# Minibinder substitutions against a Corynebacterium zinc ribbon protein

The target was a C4-type zinc ribbon domain-containing protein from Corynebacterium.

Target sequence: MSEFFAAPHRPTRPVRTVLTDLVNVDARWRSVDAQLAEVREGEEVRRREQEVAAARRARVAADQAVAEDEGRLQRMQQDAAKLRARRRDDIAGLKTVVDVERRRDLSHDLAVAERRLAEVEQAIESEERARRAAADSAGSASGASRALEQALTALDDARRRQESRERELSGQCDSLQEHSTALRADLPDPVLRRYERAEKENGVGAAVLSGAVCRACFMGLDRASLTEVLEAPADAPAGCPECGTMLLPGTEG

Starting minibinder: SDSLADQLVRVIRFMLRQFHKRPPRARRWFEQLKFMAQEVVDSNPKNAAEIRDIIQEIEDLFDGPHLDFDKLEALLRRLLDVVRQ

Modelled complex:
């Protein structure tokens, strides 16, 4: 019974057509897989992370500079207060002390205190003027905060772009793998084994011949080998004499 | 999909797998590799000097009295790294 109804060799599609589709699907899969690996490296995200780290350091430095300026201003104000008290005491002493020598000492001390006070008060005014002028600069505490916020937004945007691209490419990889699996199921077992062996050994399972050149290893075929490829049965492609990869006659040239 | 650099990478890997199995064929394979390396150099000058230097070192090995397989392998792996940059 089985002898009379022996199944003829019948893939649902011609073996050469299935192989050509499989070569194209697997080539597309390798291209998409390489792009996915590159996207996963996340070069833009790493760059944006470095920008955030720099903006955080600038924010800390700006906050520290404000604290130092406030401390300096407070010390100057304390010095002025001490000098005002010293002036006040000297003035009061000059109203009550009658000794000529003591009065001369008080008058000298008062002159020194008044000169020092004028210097410190001018320094305070200069410091306050400089702080008002700096308040709106990009290097101010508010400028550093704005820069940090901008850097954080840029990082978030970069992460969203990477995640979106990764999902797209991963979906393409999955679809191409499913298609490749279906095409492999349509191949005769001997052809599939040849394809899979060549994939393991050469990185591609079959290749389209380009003129007299194997597109798996890029070695030229001699005339005898070229004839063998061109005359091979469509369901039993010839192998490249150098790399063994099945060679399909091109439809492009 | 199949850039000149990708094609060159496949030839380098083919040689790496095969040169110790079929040593008399290695010079012929190198001539093809040299031709393809020149096409890569012509299309992308970034690594041109380094690629040319490695190719010359490989040619010097083939021109010597005995092919040093360890040096050939090292040079081919170095070339692969440079081309993939």

All structures and binding effects described here were computed, not measured.

## Step 1: proline in place of Ser3

Proline in place of the binder's Ser3 was predicted to preserve affinity. Neither residue made lasting contact with the target from this loop ahead of helix 1. The neighbouring Asp2 gained a salt bridge to target Arg30 without evident benefit, so the starting design remained the parent sequence, the best so far.

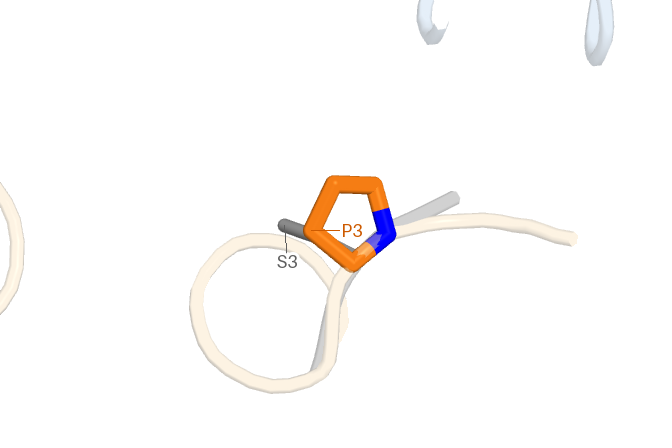
Proline in place of Ser3, with the old binder laid onto the new pose and no target residue near enough to draw; close-ups show old side chains in gray, new ones in orange and target residues in blue. Here and below, any dashes link polar atoms that lie close in one sampled model; the description keeps to bonds found in a majority of the models.

## Step 2: tyrosine in place of Phe14, lysine in place of Arg22

Compared with the parent sequence, this variant ranked far lower for predicted binding and was dropped. Phe14, in helix 1, had rested against target Cys217, Met219, Glu242 and Cys243. Arg22, in the following loop, had bound target Glu242 through a salt bridge and a backbone hydrogen bond. The variant could not be placed reliably on the target. Tyrosine's hydroxyl may have been hard to bury, or lysine may have lacked arginine's hydrogen-bonding reach; the two effects were not separated.

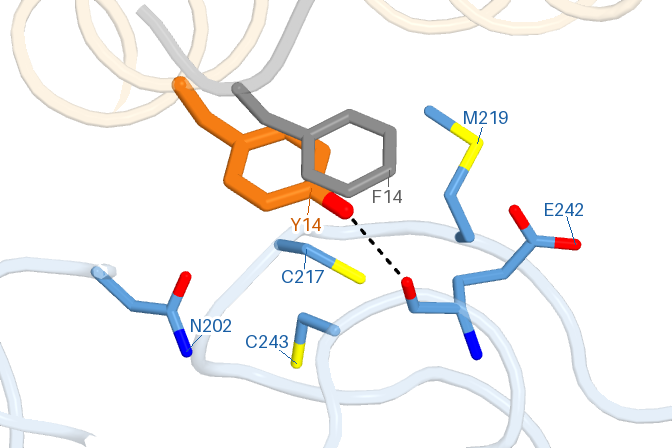
Tyrosine in place of Phe14, with target Asn202, Cys217, Met219, Glu242 and Cys243.

## Step 3: proline in place of Arg22

The binder with proline in place of Arg22 was expected to bind far less tightly than the parent sequence, and was discarded. No trustworthy pose emerged. Proline could supply neither of arginine's interactions with target Glu242, and its ring may also have strained the loop.

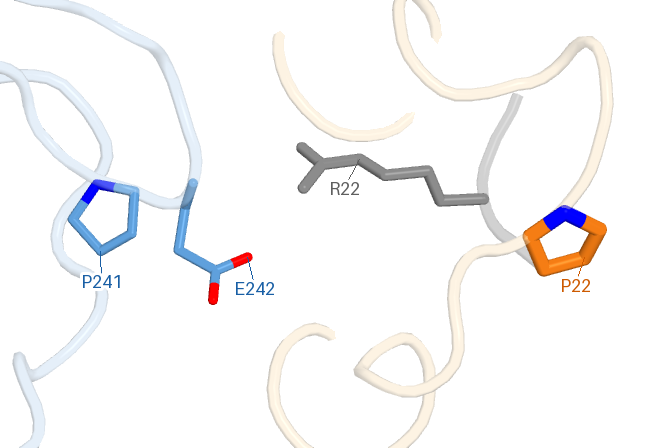
Proline in place of Arg22, with target Pro241 and Glu242.

## Step 4: lysine in place of Val11

With lysine in place of Val11, modelled binding improved, and the variant became the parent sequence. Valine, in helix 1, had only leaned against target Phe218. Lysine kept that contact and added a hydrogen bond to the backbone of target Cys217. Its long hydrocarbon stem and polar tip probably suited a site where an aromatic ring lay beside accessible backbone.

Other contacts shifted too. The binder's Gln18 and Arg25 gained hydrogen bonds to the backbones of target Glu201 and Glu242, respectively, while Arg17 lost its bond to Glu201. Phe14 drew away from target Met219 and Glu242, and Arg10 came close to the like-charged target Arg215.

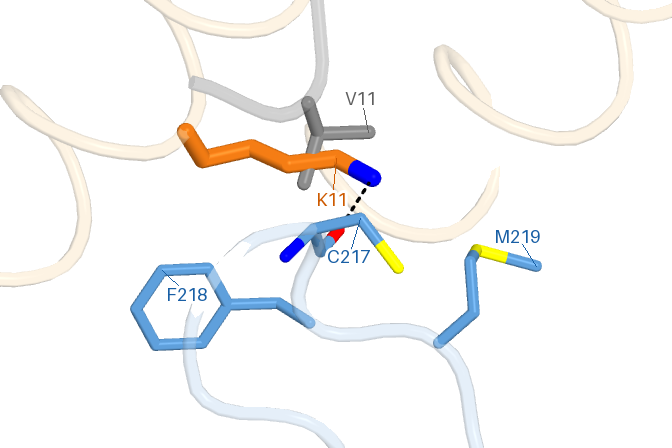
Lysine in place of Val11, with target Cys217, Phe218 and Met219.

## Step 5: histidine in place of Arg17, valine in place of Gln18, glutamate in place of Phe35

Together, these substitutions were predicted to benefit binding, and all three were carried forward. In helix 1, His17 kept arginine's contacts with target Asn202 and Gly203 and added hydrogen bonds to the backbones of Lys200 and Gly203. Val18 gave up glutamine's hydrogen bonds to target Glu201 and Asn202 and sat against Asn202 instead. Position 35, in helix 2, stayed clear of the target.

The binder's Lys21 also gained a hydrogen bond to the backbone of target Lys200, and Arg22 gained one to Asn202. Shorter side chains may have fitted this helix end better, but no single substitution could be credited.

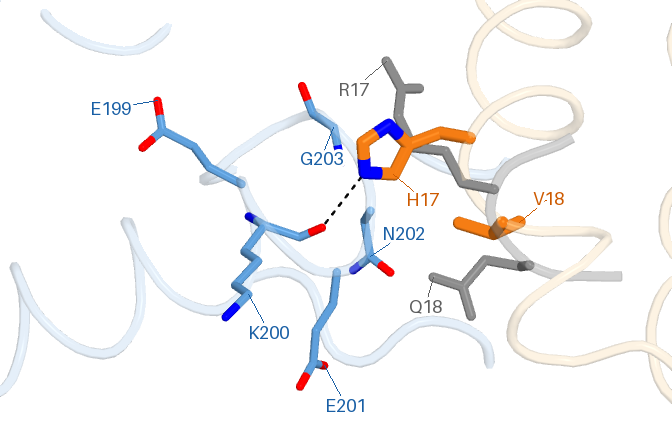
Histidine in place of Arg17 and valine in place of Gln18, with target Glu199, Lys200, Glu201, Asn202 and Gly203.

## Step 6: glutamine in place of Asp2, leucine in place of Val18, arginine in place of Lys21

This variant was predicted to lower affinity sharply and was not kept. In the parent sequence, Asp2 had paired with target Arg215, Val18 had touched Asn202, and Lys21 had bonded to the Lys200 backbone. The variant's pose was too uncertain to interpret. Larger side chains at 18 and 21 might have crowded the end of helix 1, though the cause stayed unresolved.

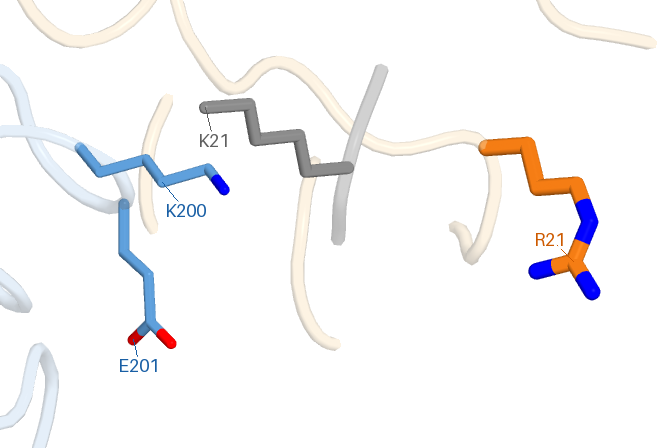
Arginine in place of Lys21, with the variant laid onto the earlier design's pose beside target Lys200 and Glu201.

## Step 7: histidine in place of Gln7, phenylalanine in place of Arg10

Against the parent sequence, this pair ranked far lower for computed binding and was set aside. Both original helix 1 residues had lain against target Phe218, with Arg10 also near target Arg215. Removing that like-charge pairing might have seemed attractive, yet no dependable pose was found. One or both rigid rings may have fitted around Phe218 less well than the flexible chains they replaced.

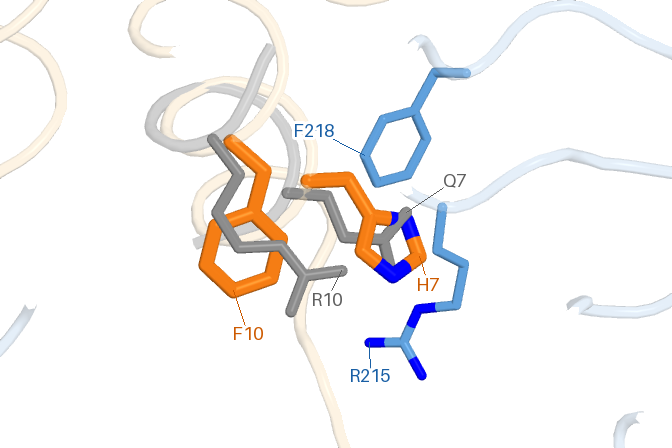
Histidine in place of Gln7 and phenylalanine in place of Arg10, with target Arg215 and Phe218.

## Step 8: aspartate in place of Gln7, arginine in place of Gln32

The binder with these substitutions was expected to bind more tightly and became the parent sequence. Asp7 kept the contact with target Phe218 and added a salt bridge to Arg215, which the binder's Asp2 now also lay against. In helix 2, Arg32 kept glutamine's contact with target Met219 and restored a hydrogen bond to the Phe218 backbone that Gln32 had made in the starting design. Either addition, or both, could have produced the gain.

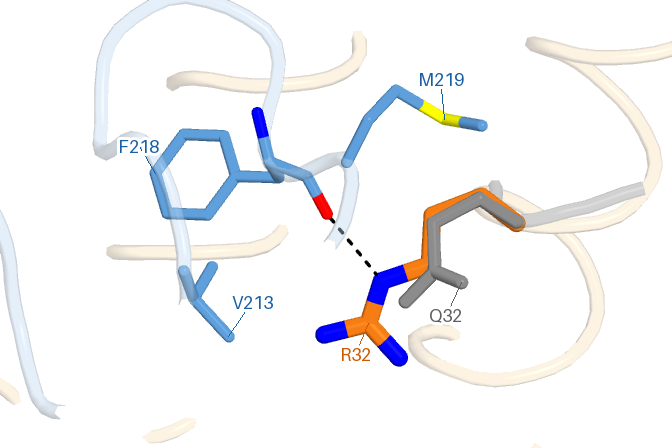
Arginine in place of Gln32, with target Val213, Phe218 and Met219.

## Step 9: alanine in place of Arg22, isoleucine in place of Met36, leucine in place of Arg84

When these substitutions were introduced, predicted binding weakened greatly, so the parent sequence stood. Arg22 had by then formed a salt bridge with target Glu201 and a hydrogen bond with Asn202; alanine made neither. Ile36, in helix 2, still touched target Phe218, while Leu84, in helix 4, lost arginine's salt bridge to target Glu38. The binder's Asp2 and Arg25 also lost their bridges to target Arg215 and Glu242, although Arg32 gained contact with Phe218.

Losing Arg22 was a plausible cause, since its other replacements had also fared badly, but it was not isolated here.

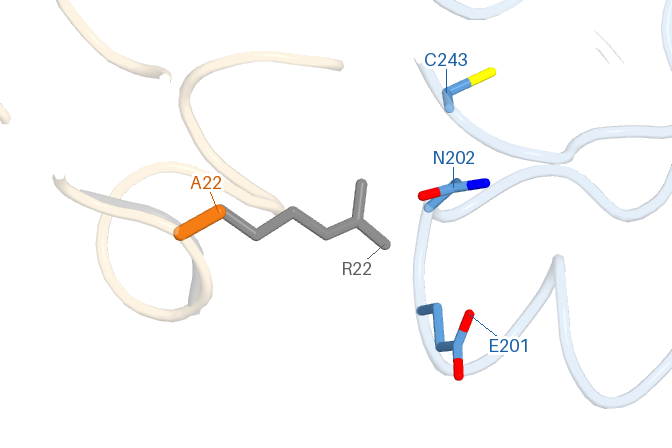
Alanine in place of Arg22, with target Glu201, Asn202 and Cys243.

## Step 10: glycine in place of Ala49, glutamine in place of Glu57

These substitutions were predicted to be neutral for binding and were not adopted. Both helix 3 positions lay off the interface before and after. The bridge from the binder's Arg84 to target Glu38 disappeared, suggesting that it contributed little.

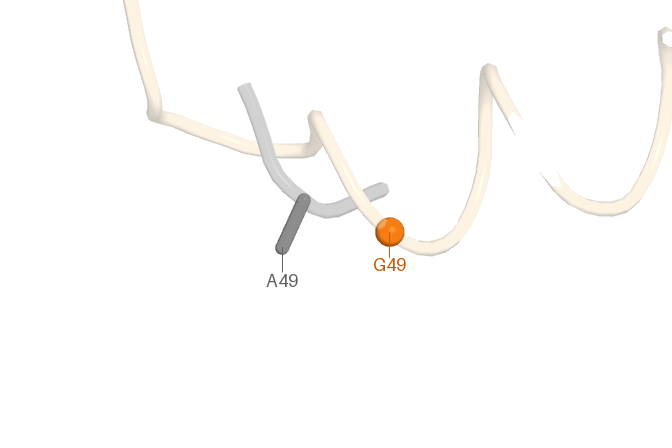
Glycine in place of Ala49, with no target residue near enough to draw.

## Step 11: alanine in place of Ser43

Alanine in place of Ser43 left computed affinity about the same, and serine stayed. Neither side chain engaged the target from this part of helix 2.

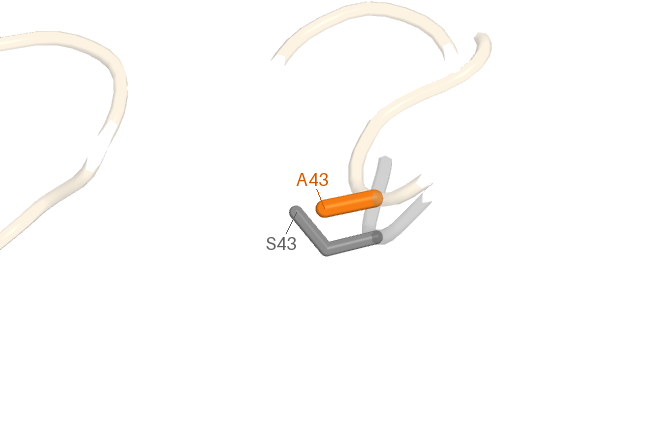
Alanine in place of Ser43, with no target residue within drawing range.

## Step 12: histidine in place of Arg28

This variant ranked about level with the parent sequence for predicted binding and did not replace it. In helix 2, histidine kept arginine's contact with target Met219 and exchanged its salt bridge to Glu242 for a hydrogen bond, which apparently sufficed. Meanwhile, the binder's Arg22 gained a bond to the backbone of target Glu201, and Asp2 let go of target Arg215.

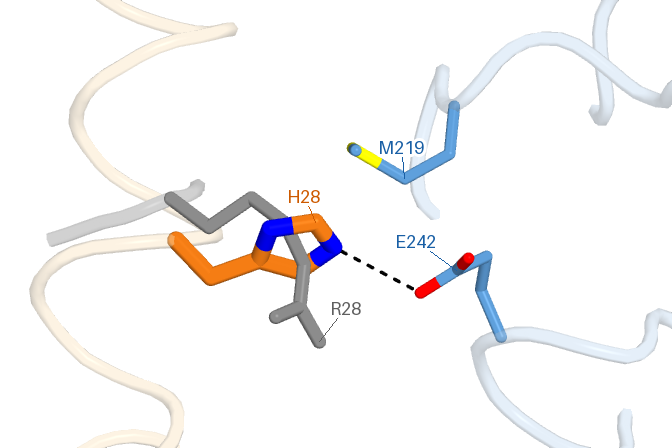
Histidine in place of Arg28, with target Met219 and Glu242.

## Step 13: lysine in place of Arg10

The binder with lysine in place of Arg10 was expected to bind about as tightly as the parent sequence, which was retained. Lysine reproduced both the contact with target Phe218 and the positive charge near Arg215, while the binder's Asp2 sat less closely against Arg215. Either long, flexible side chain seemed to serve.

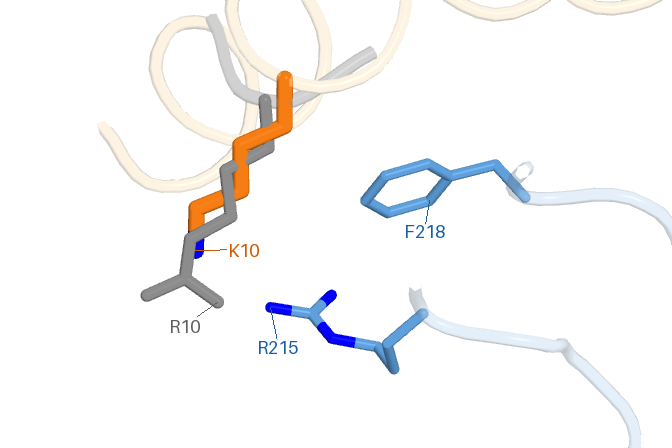
Lysine in place of Arg10, with target Arg215 and Phe218.

## Step 14: tyrosine in place of Asp2, lysine in place of Arg32

With these substitutions, modelled binding stayed about the same, and neither was kept. Tyr2 lost the salt bridge to target Arg215 but still lay against it, and formed a hydrogen bond to target Glu252. Lys32 lost the bond to the backbone of target Phe218 but touched both Phe218 and Met219. The new contacts may have offset the lost ones.

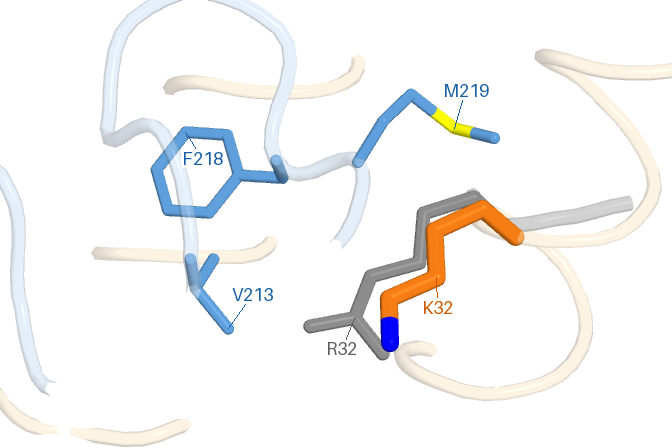
Lysine in place of Arg32, with target Val213, Phe218 and Met219.

## Step 15: leucine in place of Asp7, glycine in place of Lys21

This pair was predicted to have little effect on binding, leaving the parent sequence unchanged. Leu7 rested against target Arg215 and Phe218 without aspartate's salt bridge, and the binder's Asp2 sat less closely against Arg215. Gly21 lost lysine's bond to the backbone of target Lys200. Neither polar interaction appeared essential, though leucine's nonpolar contact may have compensated.

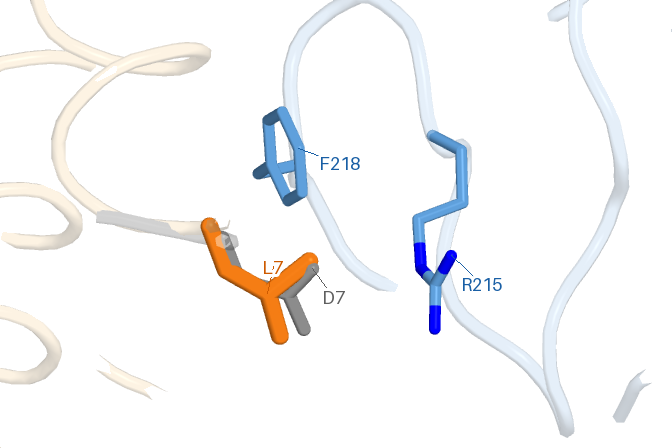
Leucine in place of Asp7, with target Arg215 and Phe218.

## Step 16: serine in place of Asp2

Serine in place of Asp2 was predicted to preserve affinity and was not carried forward. It lost all contact with target Arg215, suggesting that this bridge was dispensable, at least with Asp7 present. That made positions 18 and 21 the likelier sources of the loss in step 6.

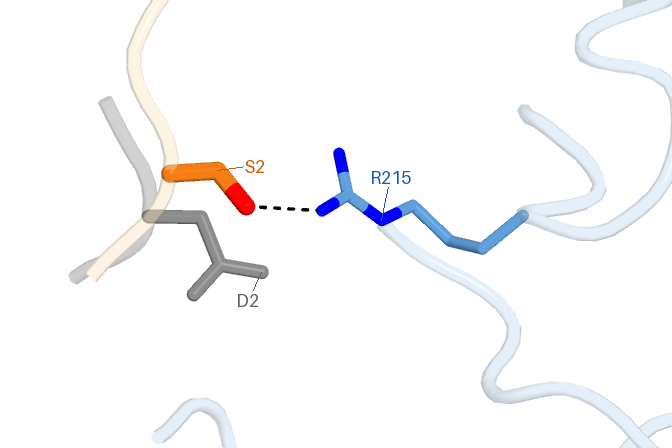
Serine in place of Asp2, with target Arg215.

## Step 17: proline in place of Ser3

Tried on the current parent sequence, proline in place of Ser3 again ranked about equal for predicted binding, and serine was retained. Position 3 still did not engage the target, and the binder's Asp2 lost its hold on target Arg215 at no evident cost.

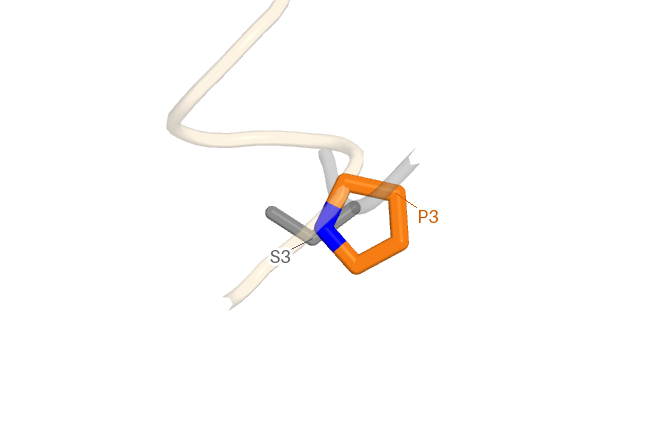
Proline in place of Ser3, with no target residue close enough to show.

## Final design

The best design was the one from step 8. It carried Asp7, Lys11, His17, Val18, Arg32 and Glu35, and was predicted to bind far better than the starting design, with a confidently modelled interface.

Final sequence: SDSLADDLVRKIRFMLHVFHKRPPRARRWFERLKEMAQEVVDSNPKNAAEIRDIIQEIEDLFDGPHLDFDKLEALLRRLLDVVRQ

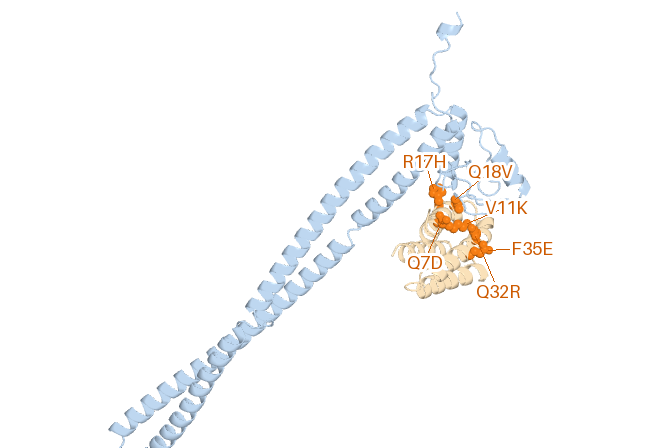
The whole final complex, with the target in pale blue, the binder in pale orange and side chains that differ from the start as orange spheres.

## What the predictions favored

The predictions favored surrounding target Phe218 and Met219 with binder positions 7, 10, 11, 28, 29, 32 and 36. Most held flexible side chains, alongside Trp29, which was never varied. Lysine at 11, combining ring contact with a backbone hydrogen bond, gave the only gain traced to one substitution. Position 7 accepted aspartate or leucine, positions 10 and 32 arginine or lysine, and position 28 arginine or histidine.

Further along the binder, the favored arrangement set Phe14 against target Asn202, Ala216, Cys217 and Cys243, with a compact hydrogen-bonding histidine at 17 and a small valine at 18 beside target residues 200–203. Arg22 met target Glu201 and Asn202, while Arg25 and Arg28 paired with target Glu242. Binder positions 2, 3, 43, 49 and 57 seemed to matter little.

Above all, the predictions argued against replacing Arg22, since every variant lacking it fared far worse, though only proline was tried alone. They also cautioned against tyrosine at 14, rings at 7 and 10, larger residues at 18 and 21, and isoleucine at 36 with leucine at 84, each seen only in combination with other substitutions.